Q: What surface of perlucin does this minibinder cover?
The target sequence is GCPLGFHQNRRSCYWFSTIKSSFAEAAGYCRYLESHLAIISNKDEDSFIRGYATRLGEAFNYWLGASDLNIEGRWLWEGQRRMNYTNWSPGQPDNAGGIEHCLELRRDLGNYLWNDYQCQKPSHFICEKERIPYTNSLHANLQQRDSLHANLQQR
The starting binder is SEEEMRRFLEYYRLFQAAAEIVQEAGGTIDEEELDELFAVAAEFVPEENRPEAKKFFRAMFKQNGLLKQ

Predicted complex (target, then binder):
């Protein structure tokens, strides 16, 4: 399952942050939650994320886990992973002012289409982590139950 | 900073503990109940940080459908 505060879609868990930060800080917050800034790999994932952001209605923008900081114009997900699926707002990325190197979803651009933005500006952000399989949770619960049984038998 | 991140993680864990209690009771809480619940959680938060922690706590309860409108 997903930890409290994270919302499941298929095999992933997502936290739509309730705080704002720079891109680098957002990545750090996600790491502390044993997660990473969200990576959108396909249309189904994109539809879930945009739909959920719309239903929340709270944030103007969200950082995702991509930038072109290493090589301008070459947008990569964290871990230097290629983008096969994209959903840039028309005309984006445009690197306005030569200083926009981080990927955001923006409410006023086609309802959270993709935009490049200044990495140091504050924004909400989305953390993603893999869902913990039910078999792992069952394993932990069975181990706890065995310990409890040992204690009860000792009574 | 690392300290800032550690504080954030502490607030998140406090939210998870409190939210579990509310979910196990099968319901939602109003603002008065939230204030009472936070007063207990606040014992684990330095006084100077309590306004920040409470803002986070309320926002997370609202986002997760645990706070009555």
């Amino acid at each position: 399952g997903c930890p409290l505060g994270f919302h499941q879609n298929r095999r992933s868990c997502y936290w739509f942050s309730t705080i704002k930060s720079s891109f680098a800080e957002a990545a750090g917050y996600c790491r502390y939650l044993e997660s990473h800034l969200a990576i959108i790999s396909n249309k189904d994932e994109d539809s879930f994320i945009r739909g959920y952001a719309t239903r929340l209605g709270e944030a103007f923008n969200y950082w995702l886990g991509a930038s072109d900081l290493n090589i301008e114009g070459r947008w990569l997900w964290e871990g230097q992973r290629r983008m096969n699926y994209t959903n840039w707002s028309p005309g984006q990325p445009d690197n306005a002012g030569g200083i926009e190197h981080c990927l955001e979803l923006r409410r006023d651009l086609g309802n959270y289409l993709w935009n490049d933005y200044q990495c140091q500006k504050p924004s909400h952000f989305i953390c993603e982590k893999e869902r913990i399989p039910y078999t792992n949770s069952l394993h932990a619960n069975l181990q706890q139950r065995d310990s409890l049984h040992a204690n009860l038998q000792q009574r | 900073s690392e300290e800032e991140m550690r504080r954030f993680l502490e607030y998140y864990r406090l939210f998870q503990a409190a939210a579990e209690i509310v979910q196990e009771a099968g319901g939602t809480i109003d603002e008065e109940e939230l204030d009472e619940l936070f007063a207990v959680a606040a014992e684990f938060v330095p006084e100077e940080n309590r306004p920040e922690a409470k803002k986070f706590f309320r926002a997370m309860f609202k986002q997760n459908g645990l706070l009555k409108q």

A: The binder's first helix lies across a largely hydrophobic patch formed by the target's Leu4, Phe6, Trp15, Ile19, Tyr29, Tyr32 and Leu33, with acidic Glu25 at the rim. Its third helix covers the target's Trp15, Phe16 and Thr18. All structures and outcomes here come from computation, not measurement. Each variant is compared with the template, the best design so far, and replaces it only by coming out ahead.

Q: What happens with tryptophan in place of Asn64, in the binder's third helix?

A: Asn64 only grazes the target's Gly5 and His7. The variant falls far behind in the prediction. It has no reliable bound arrangement, so new contacts cannot be read; perhaps the large indole ring has no room here.

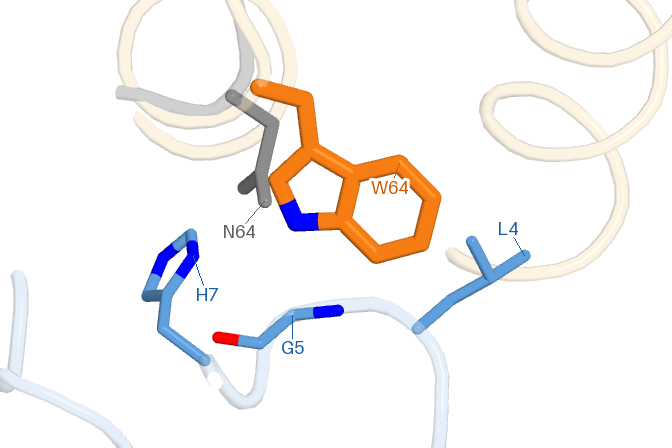
Tryptophan in place of Asn64, overlaid on the template's pose near target Leu4, Gly5 and His7, with the old side chain gray, the new one orange and target residues blue. These views use one predicted model apiece and draw its polar contacts as dashes; a bond that most other predictions lack is treated as absent in the text.

Q: And leucine in place of Gln63, next door?

A: Gln63 hydrogen-bonds to the backbone of the target's Phe16 and rests against its Thr18 and Leu56. Predicted binding is much weaker, with no dependable placement of the binder. Leucine's side chain cannot form that hydrogen bond, which is the likely cost.

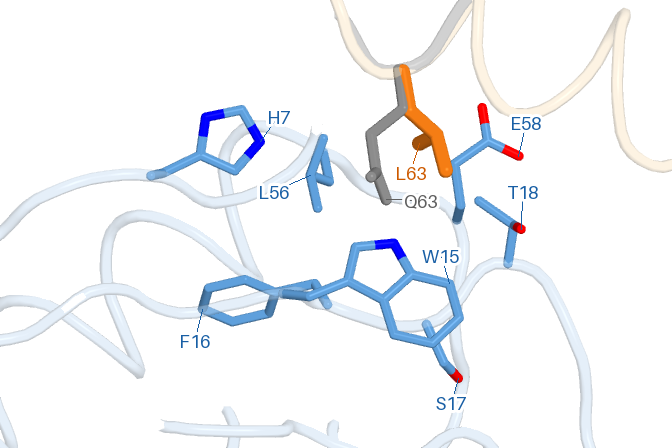
Leucine in place of Gln63, overlaid on the template's pose near target Phe16, Thr18 and Leu56.

Q: What about leucine in place of Tyr12, in the first helix?

A: Tyr12 sits against the target's Phe6, Trp15 and Leu33 and hydrogen-bonds to its Leu4 backbone. The edit is predicted to weaken binding greatly, and the pose becomes uncertain. Ring and hydroxyl go together, so this variant alone cannot say which matters.

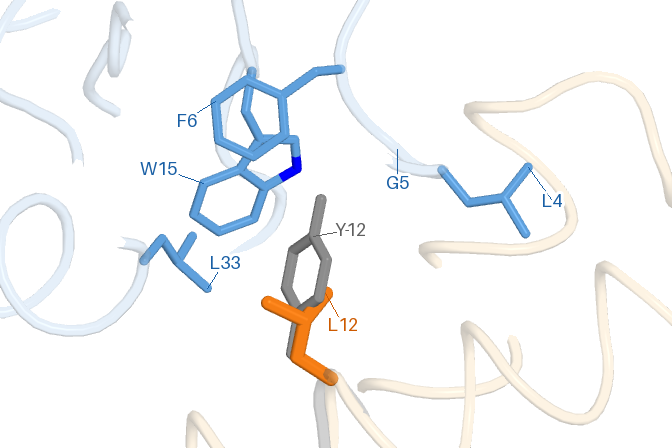
Leucine in place of Tyr12, overlaid on the template's pose near target Leu4, Phe6, Trp15 and Leu33.

Q: How does methionine in place of Glu2 fare?

A: Glu2, at the start of the first helix, just brushes the target's Tyr32. This variant comes out behind in the prediction. Methionine makes the same faint contact, and the binder's Glu43 gains a salt bridge with the target's Arg155, so the contacts leave the decline unexplained.

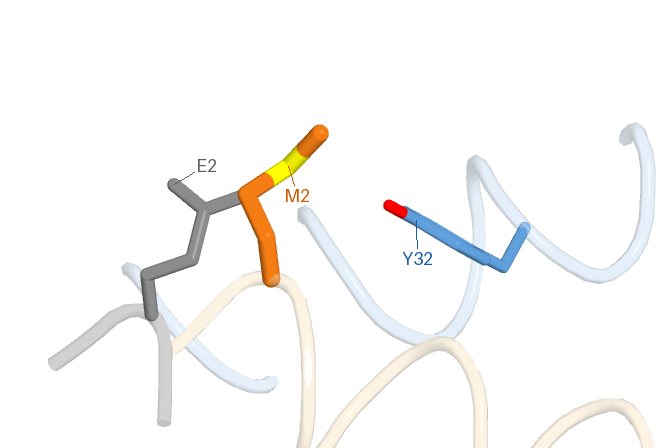
Methionine in place of Glu2, beside target Tyr32.

Q: And tyrosine in place of Met5, a turn along?

A: Met5 lies on a target helix, touching Glu25, Gly28, Tyr29 and Tyr32. Predicted binding is stronger, and this variant becomes the template. Tyr5 covers Gly28, Tyr29 and Tyr32; a flat ring probably suits the space that glycine leaves between the target's tyrosines. The binder's Glu2 also gains a salt bridge to target Arg31 and contact with Tyr32, while its Glu4 hydrogen-bonds to target Tyr29.

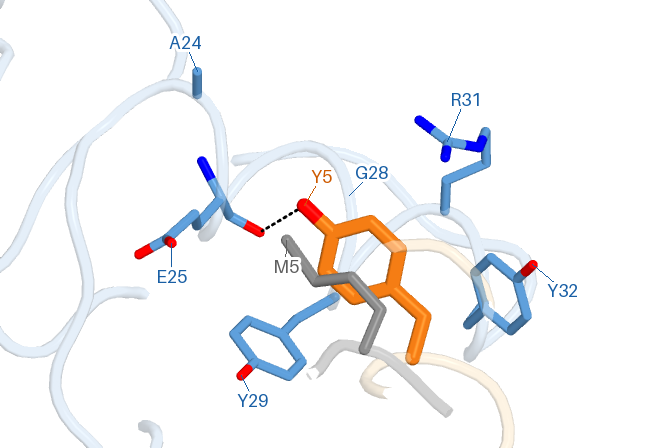
Tyrosine in place of Met5, with target Glu25, Gly28, Tyr29, Arg31 and Tyr32.

Q: What does arginine in place of Ala59 do?

A: Ala59, in the third helix, touches the target's Thr18. The edit is predicted to weaken binding. Arginine keeps that contact and adds a hydrogen bond to the Thr18 backbone, but that may not repay immobilizing a long, charged side chain.

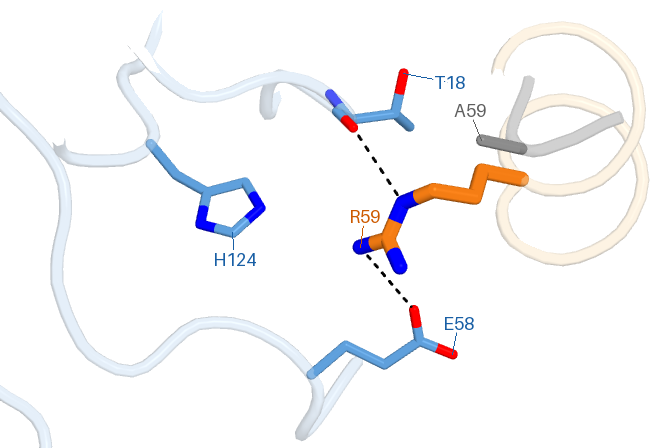
Arginine in place of Ala59, with target Thr18, Glu58 and His124.

Q: What about lysine in place of Gln63?

A: The glutamine again starts out bonded to the target's Phe16 backbone, against its Thr18 and Leu56. The prediction puts this variant far behind, without a trustworthy pose. Since neither leucine nor lysine substitutes, the site seems to need the shape and hydrogen bonding of a neutral amide.

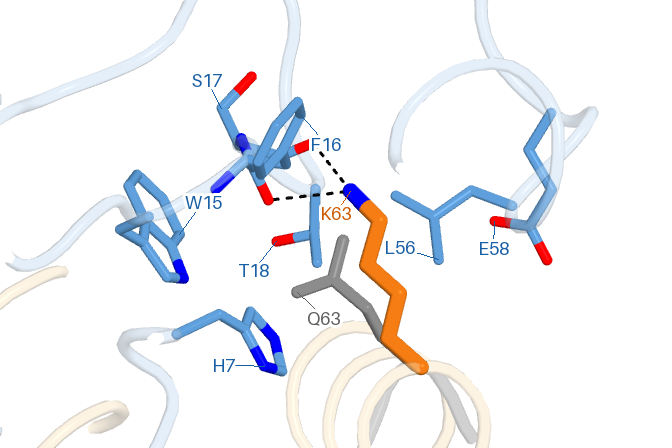
Lysine in place of Gln63, overlaid on the template's pose near target Phe16, Thr18 and Leu56.

Q: And lysine in place of Glu4, in the first helix?

A: Glu4 hydrogen-bonds to the target's Tyr29 and sits near its similarly charged Glu25. The edit is predicted to strengthen binding and joins Tyr5 in the template. Lys4 gives up the hydrogen bond but lies against Glu25 and forms a salt bridge with it. Turning repulsion into attraction probably explains the gain.

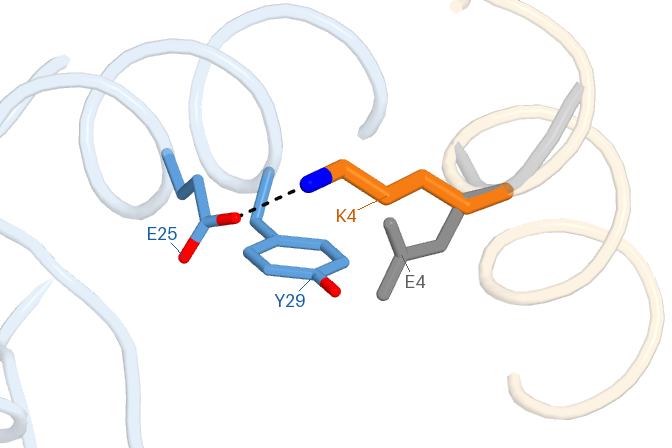
Lysine in place of Glu4, with target Glu25 and Tyr29.

Q: How does glutamine in place of Met60 fare?

A: Met60, in the third helix, nestles against the target's Trp15 and Thr18. Predicted binding is weaker. Glutamine hydrogen-bonds to both, but the binder's Phe15 loses touch with target Leu4, and its Phe56 with target Ile19. Nonpolar packing appears to be worth more here than hydrogen bonds.

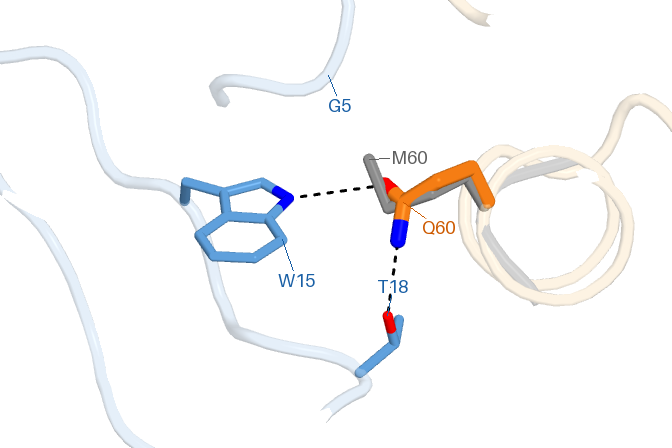
Glutamine in place of Met60, with target Gly5, Trp15 and Thr18.

Q: And arginine in place of Met60?

A: This edit removes the same contacts with the target's Trp15 and Thr18. The variant comes out far behind in the prediction, and no convincing complex emerges. A bulky, charged group probably suits this hydrophobic spot even less than an amide does.

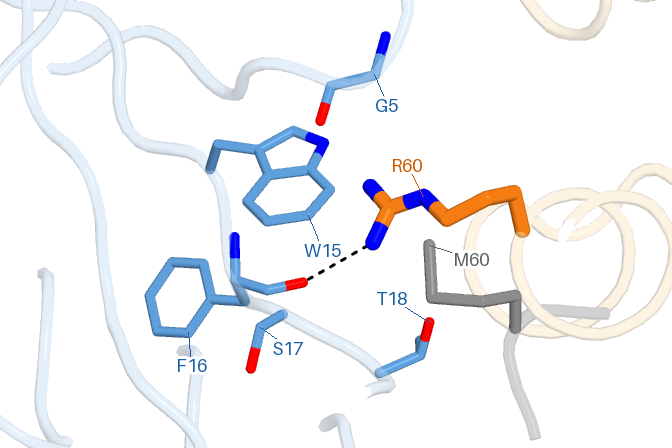
Arginine in place of Met60, with target Trp15, Phe16 and Thr18.

Q: What about proline in place of Tyr5?

A: Tyr5 spans the target's Gly28, Tyr29 and Tyr32. The edit is predicted to weaken binding. Proline reaches only Tyr32, and the salt bridges from binder Glu2 to target Arg31 and from binder Lys4 to target Glu25 disappear. It likely covers too little surface, and may distort the start of the helix.

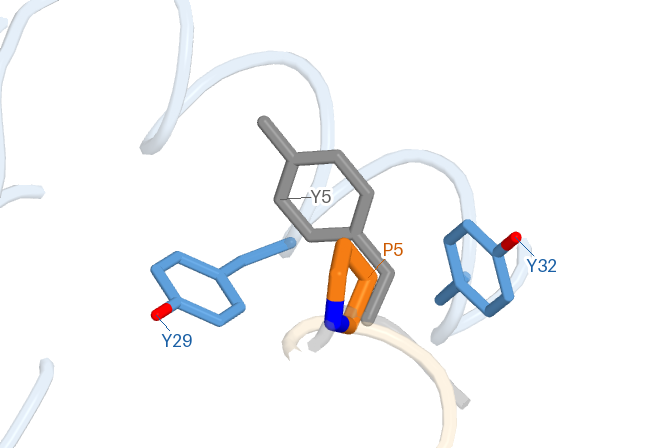
Proline in place of Tyr5, with the template overlaid on the variant's pose near target Tyr29 and Tyr32.

Q: What does phenylalanine in place of Tyr12 do?

A: Tyr12 has its ring against the target's Phe6, Trp15 and Leu33, and a hydrogen bond to its Leu4 backbone. Predicted binding is much stronger, so Phe12 joins Lys4 and Tyr5 in the template. The ring contacts persist, while the hydrogen bond goes, as does contact between binder Arg6 and target Tyr32. Taken with the leucine result, this suggests that the pocket needs the aromatic ring, and that burying the hydroxyl costs more than its bond returns.

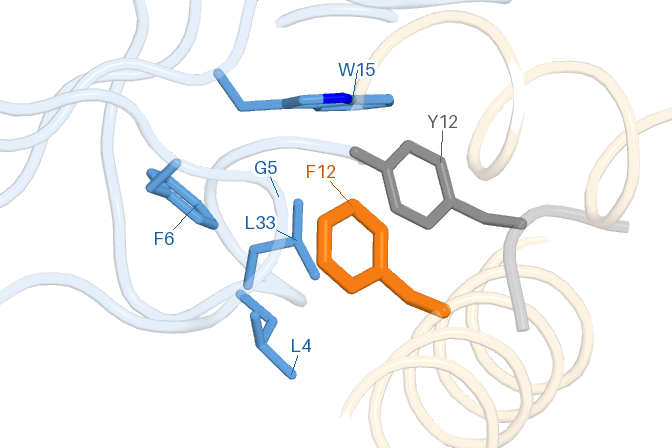
Phenylalanine in place of Tyr12, with target Leu4, Phe6, Trp15 and Leu33.

Q: How does glutamine in place of Met60 fare on this template?

A: Met60 still rests on the target's Trp15 and Thr18. This time the variant falls far behind in the prediction. Glutamine makes the same hydrogen bonds as before, with the same losses at binder Phe15 and Phe56, and binder Glu20 also leaves target Arg145. The repeat supports a need for a nonpolar side chain here.

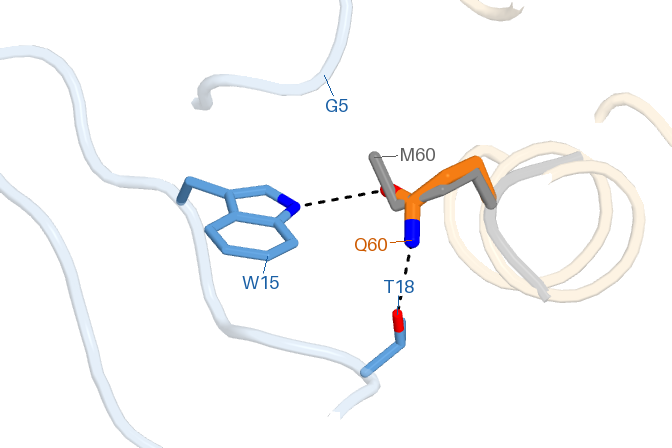
Glutamine in place of Met60 on the Phe12 template, with target Gly5, Trp15 and Thr18.

Q: And tryptophan in place of the binder's Phe15?

A: Phe15, in the first helix, lies over the target's Leu4 and Gly5. Predicted binding is weaker. Tryptophan touches both, and binder Arg6 regains target Tyr32, but the binder's Gln16, Glu20 and Phe56 lose their packing against target Leu4, Arg145 and Ile19, respectively. The larger ring may nudge the binder out of its seat.

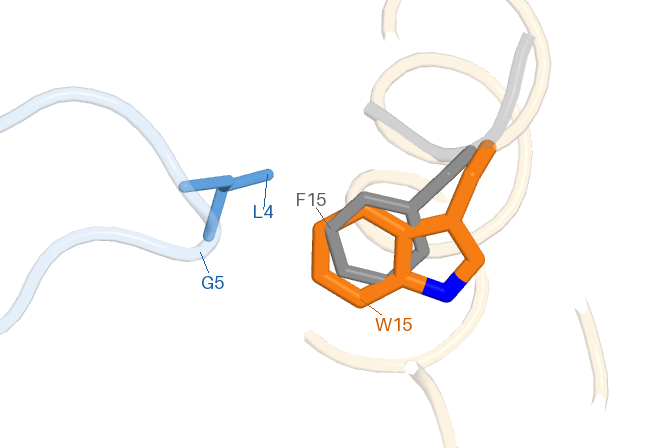
Tryptophan in place of Phe15, with target Leu4 and Gly5.

Q: What about valine in place of Ile29, in a binder loop?

A: Ile29 makes no lasting contact with the target. Predicted binding is essentially unchanged, and the template stays. Valine makes none either, which probably explains the indifference, although binder Lys4 and Tyr5 no longer pack against target Glu25.

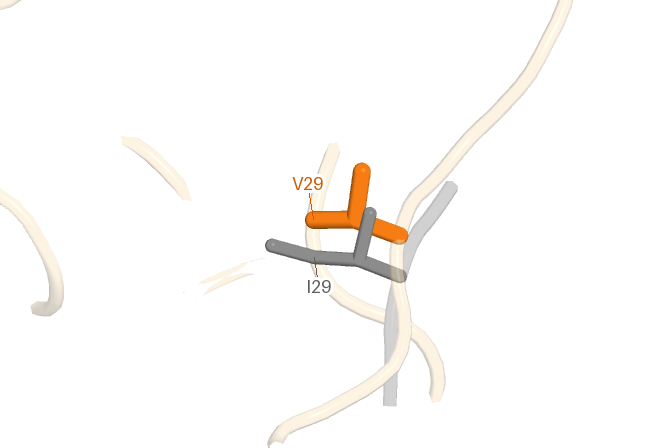
Valine in place of Ile29, with no target residue close enough to draw.

Q: And asparagine in place of Arg13?

A: Arg13, in the first helix, only skims the target's Gln144. The edit is predicted to weaken binding greatly. Asparagine has no persistent target contact, and binder Glu20 loses target Arg145. Such small changes hardly explain the size of the drop; asparagine's poor fit to helices may contribute.

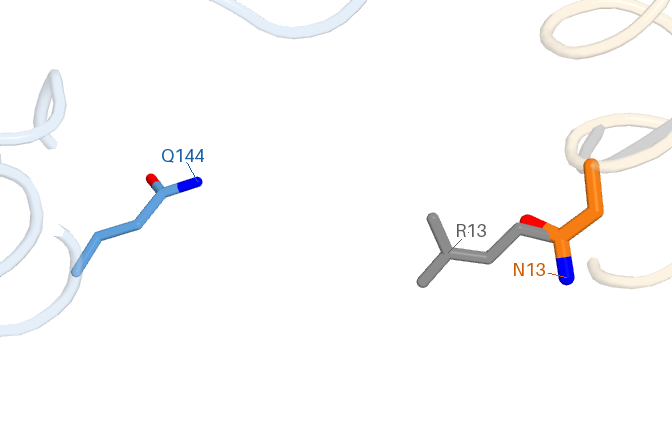
Asparagine in place of Arg13, near target Gln144.

Q: What does arginine in place of Glu24 do?

A: Glu24, late in the binder's first helix, leans on the target's Arg145. The variant comes out about level in the prediction and is not kept. Arginine finds no stable partner, binder Glu20 loses Arg145, and binder Tyr5 loses target Glu25. These edge contacts seem to count for little.

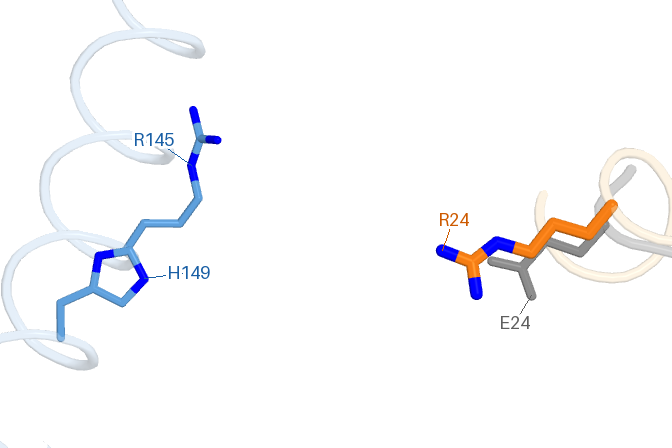
Arginine in place of Glu24, near target Arg145 and His149.

Q: Which design is best overall?

A: The template with Lys4, Tyr5 and Phe12, which has a confidently modelled interface and much stronger predicted binding than the start.
Its sequence is SEEKYRRFLEYFRLFQAAAEIVQEAGGTIDEEELDELFAVAAEFVPEENRPEAKKFFRAMFKQNGLLKQ

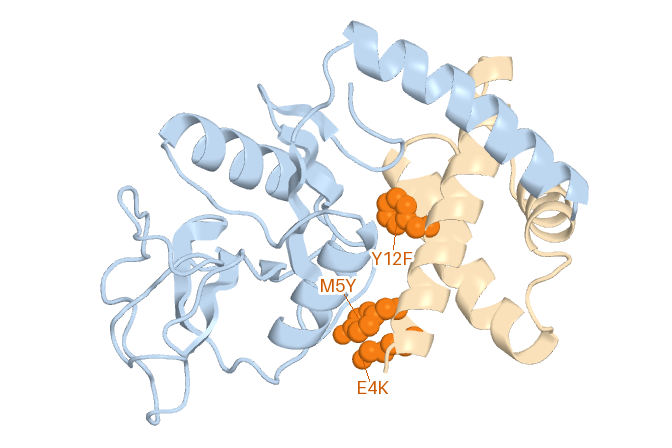
The whole final complex, with the target pale blue, the binder pale orange and the side chains that differ from the start as orange spheres.

Q: So what does this target want from a binder?

A: The predictions favor aromatic rings along the binder's first helix: tyrosine at position 5 over the target's Gly28, Tyr29 and Tyr32, phenylalanine at 12 against its Phe6, Trp15 and Leu33, and phenylalanine at 15 over its Leu4 and Gly5. At the rim, they favor lysine at 4, facing target Glu25. In the third helix, they prefer a small alanine at 59, nonpolar methionine at 60, and glutamine at 63 to bond with the target's Phe16 backbone. Binder Phe8, Leu9, Gln16 and Phe56 also contact this surface, and Ala17 and Ile21 meet the target's C-terminal helix, but none of these is tested by an edit.

The predictions argue against tryptophan at 15 or 64, arginine at 59, polar or charged groups at 60, proline at 5, and either leucine or a ring hydroxyl at 12. They also favor keeping Glu2 and Arg13, for less clear reasons. On this surface, well-fitted nonpolar packing generally fares better in the predictions than an extra hydrogen bond.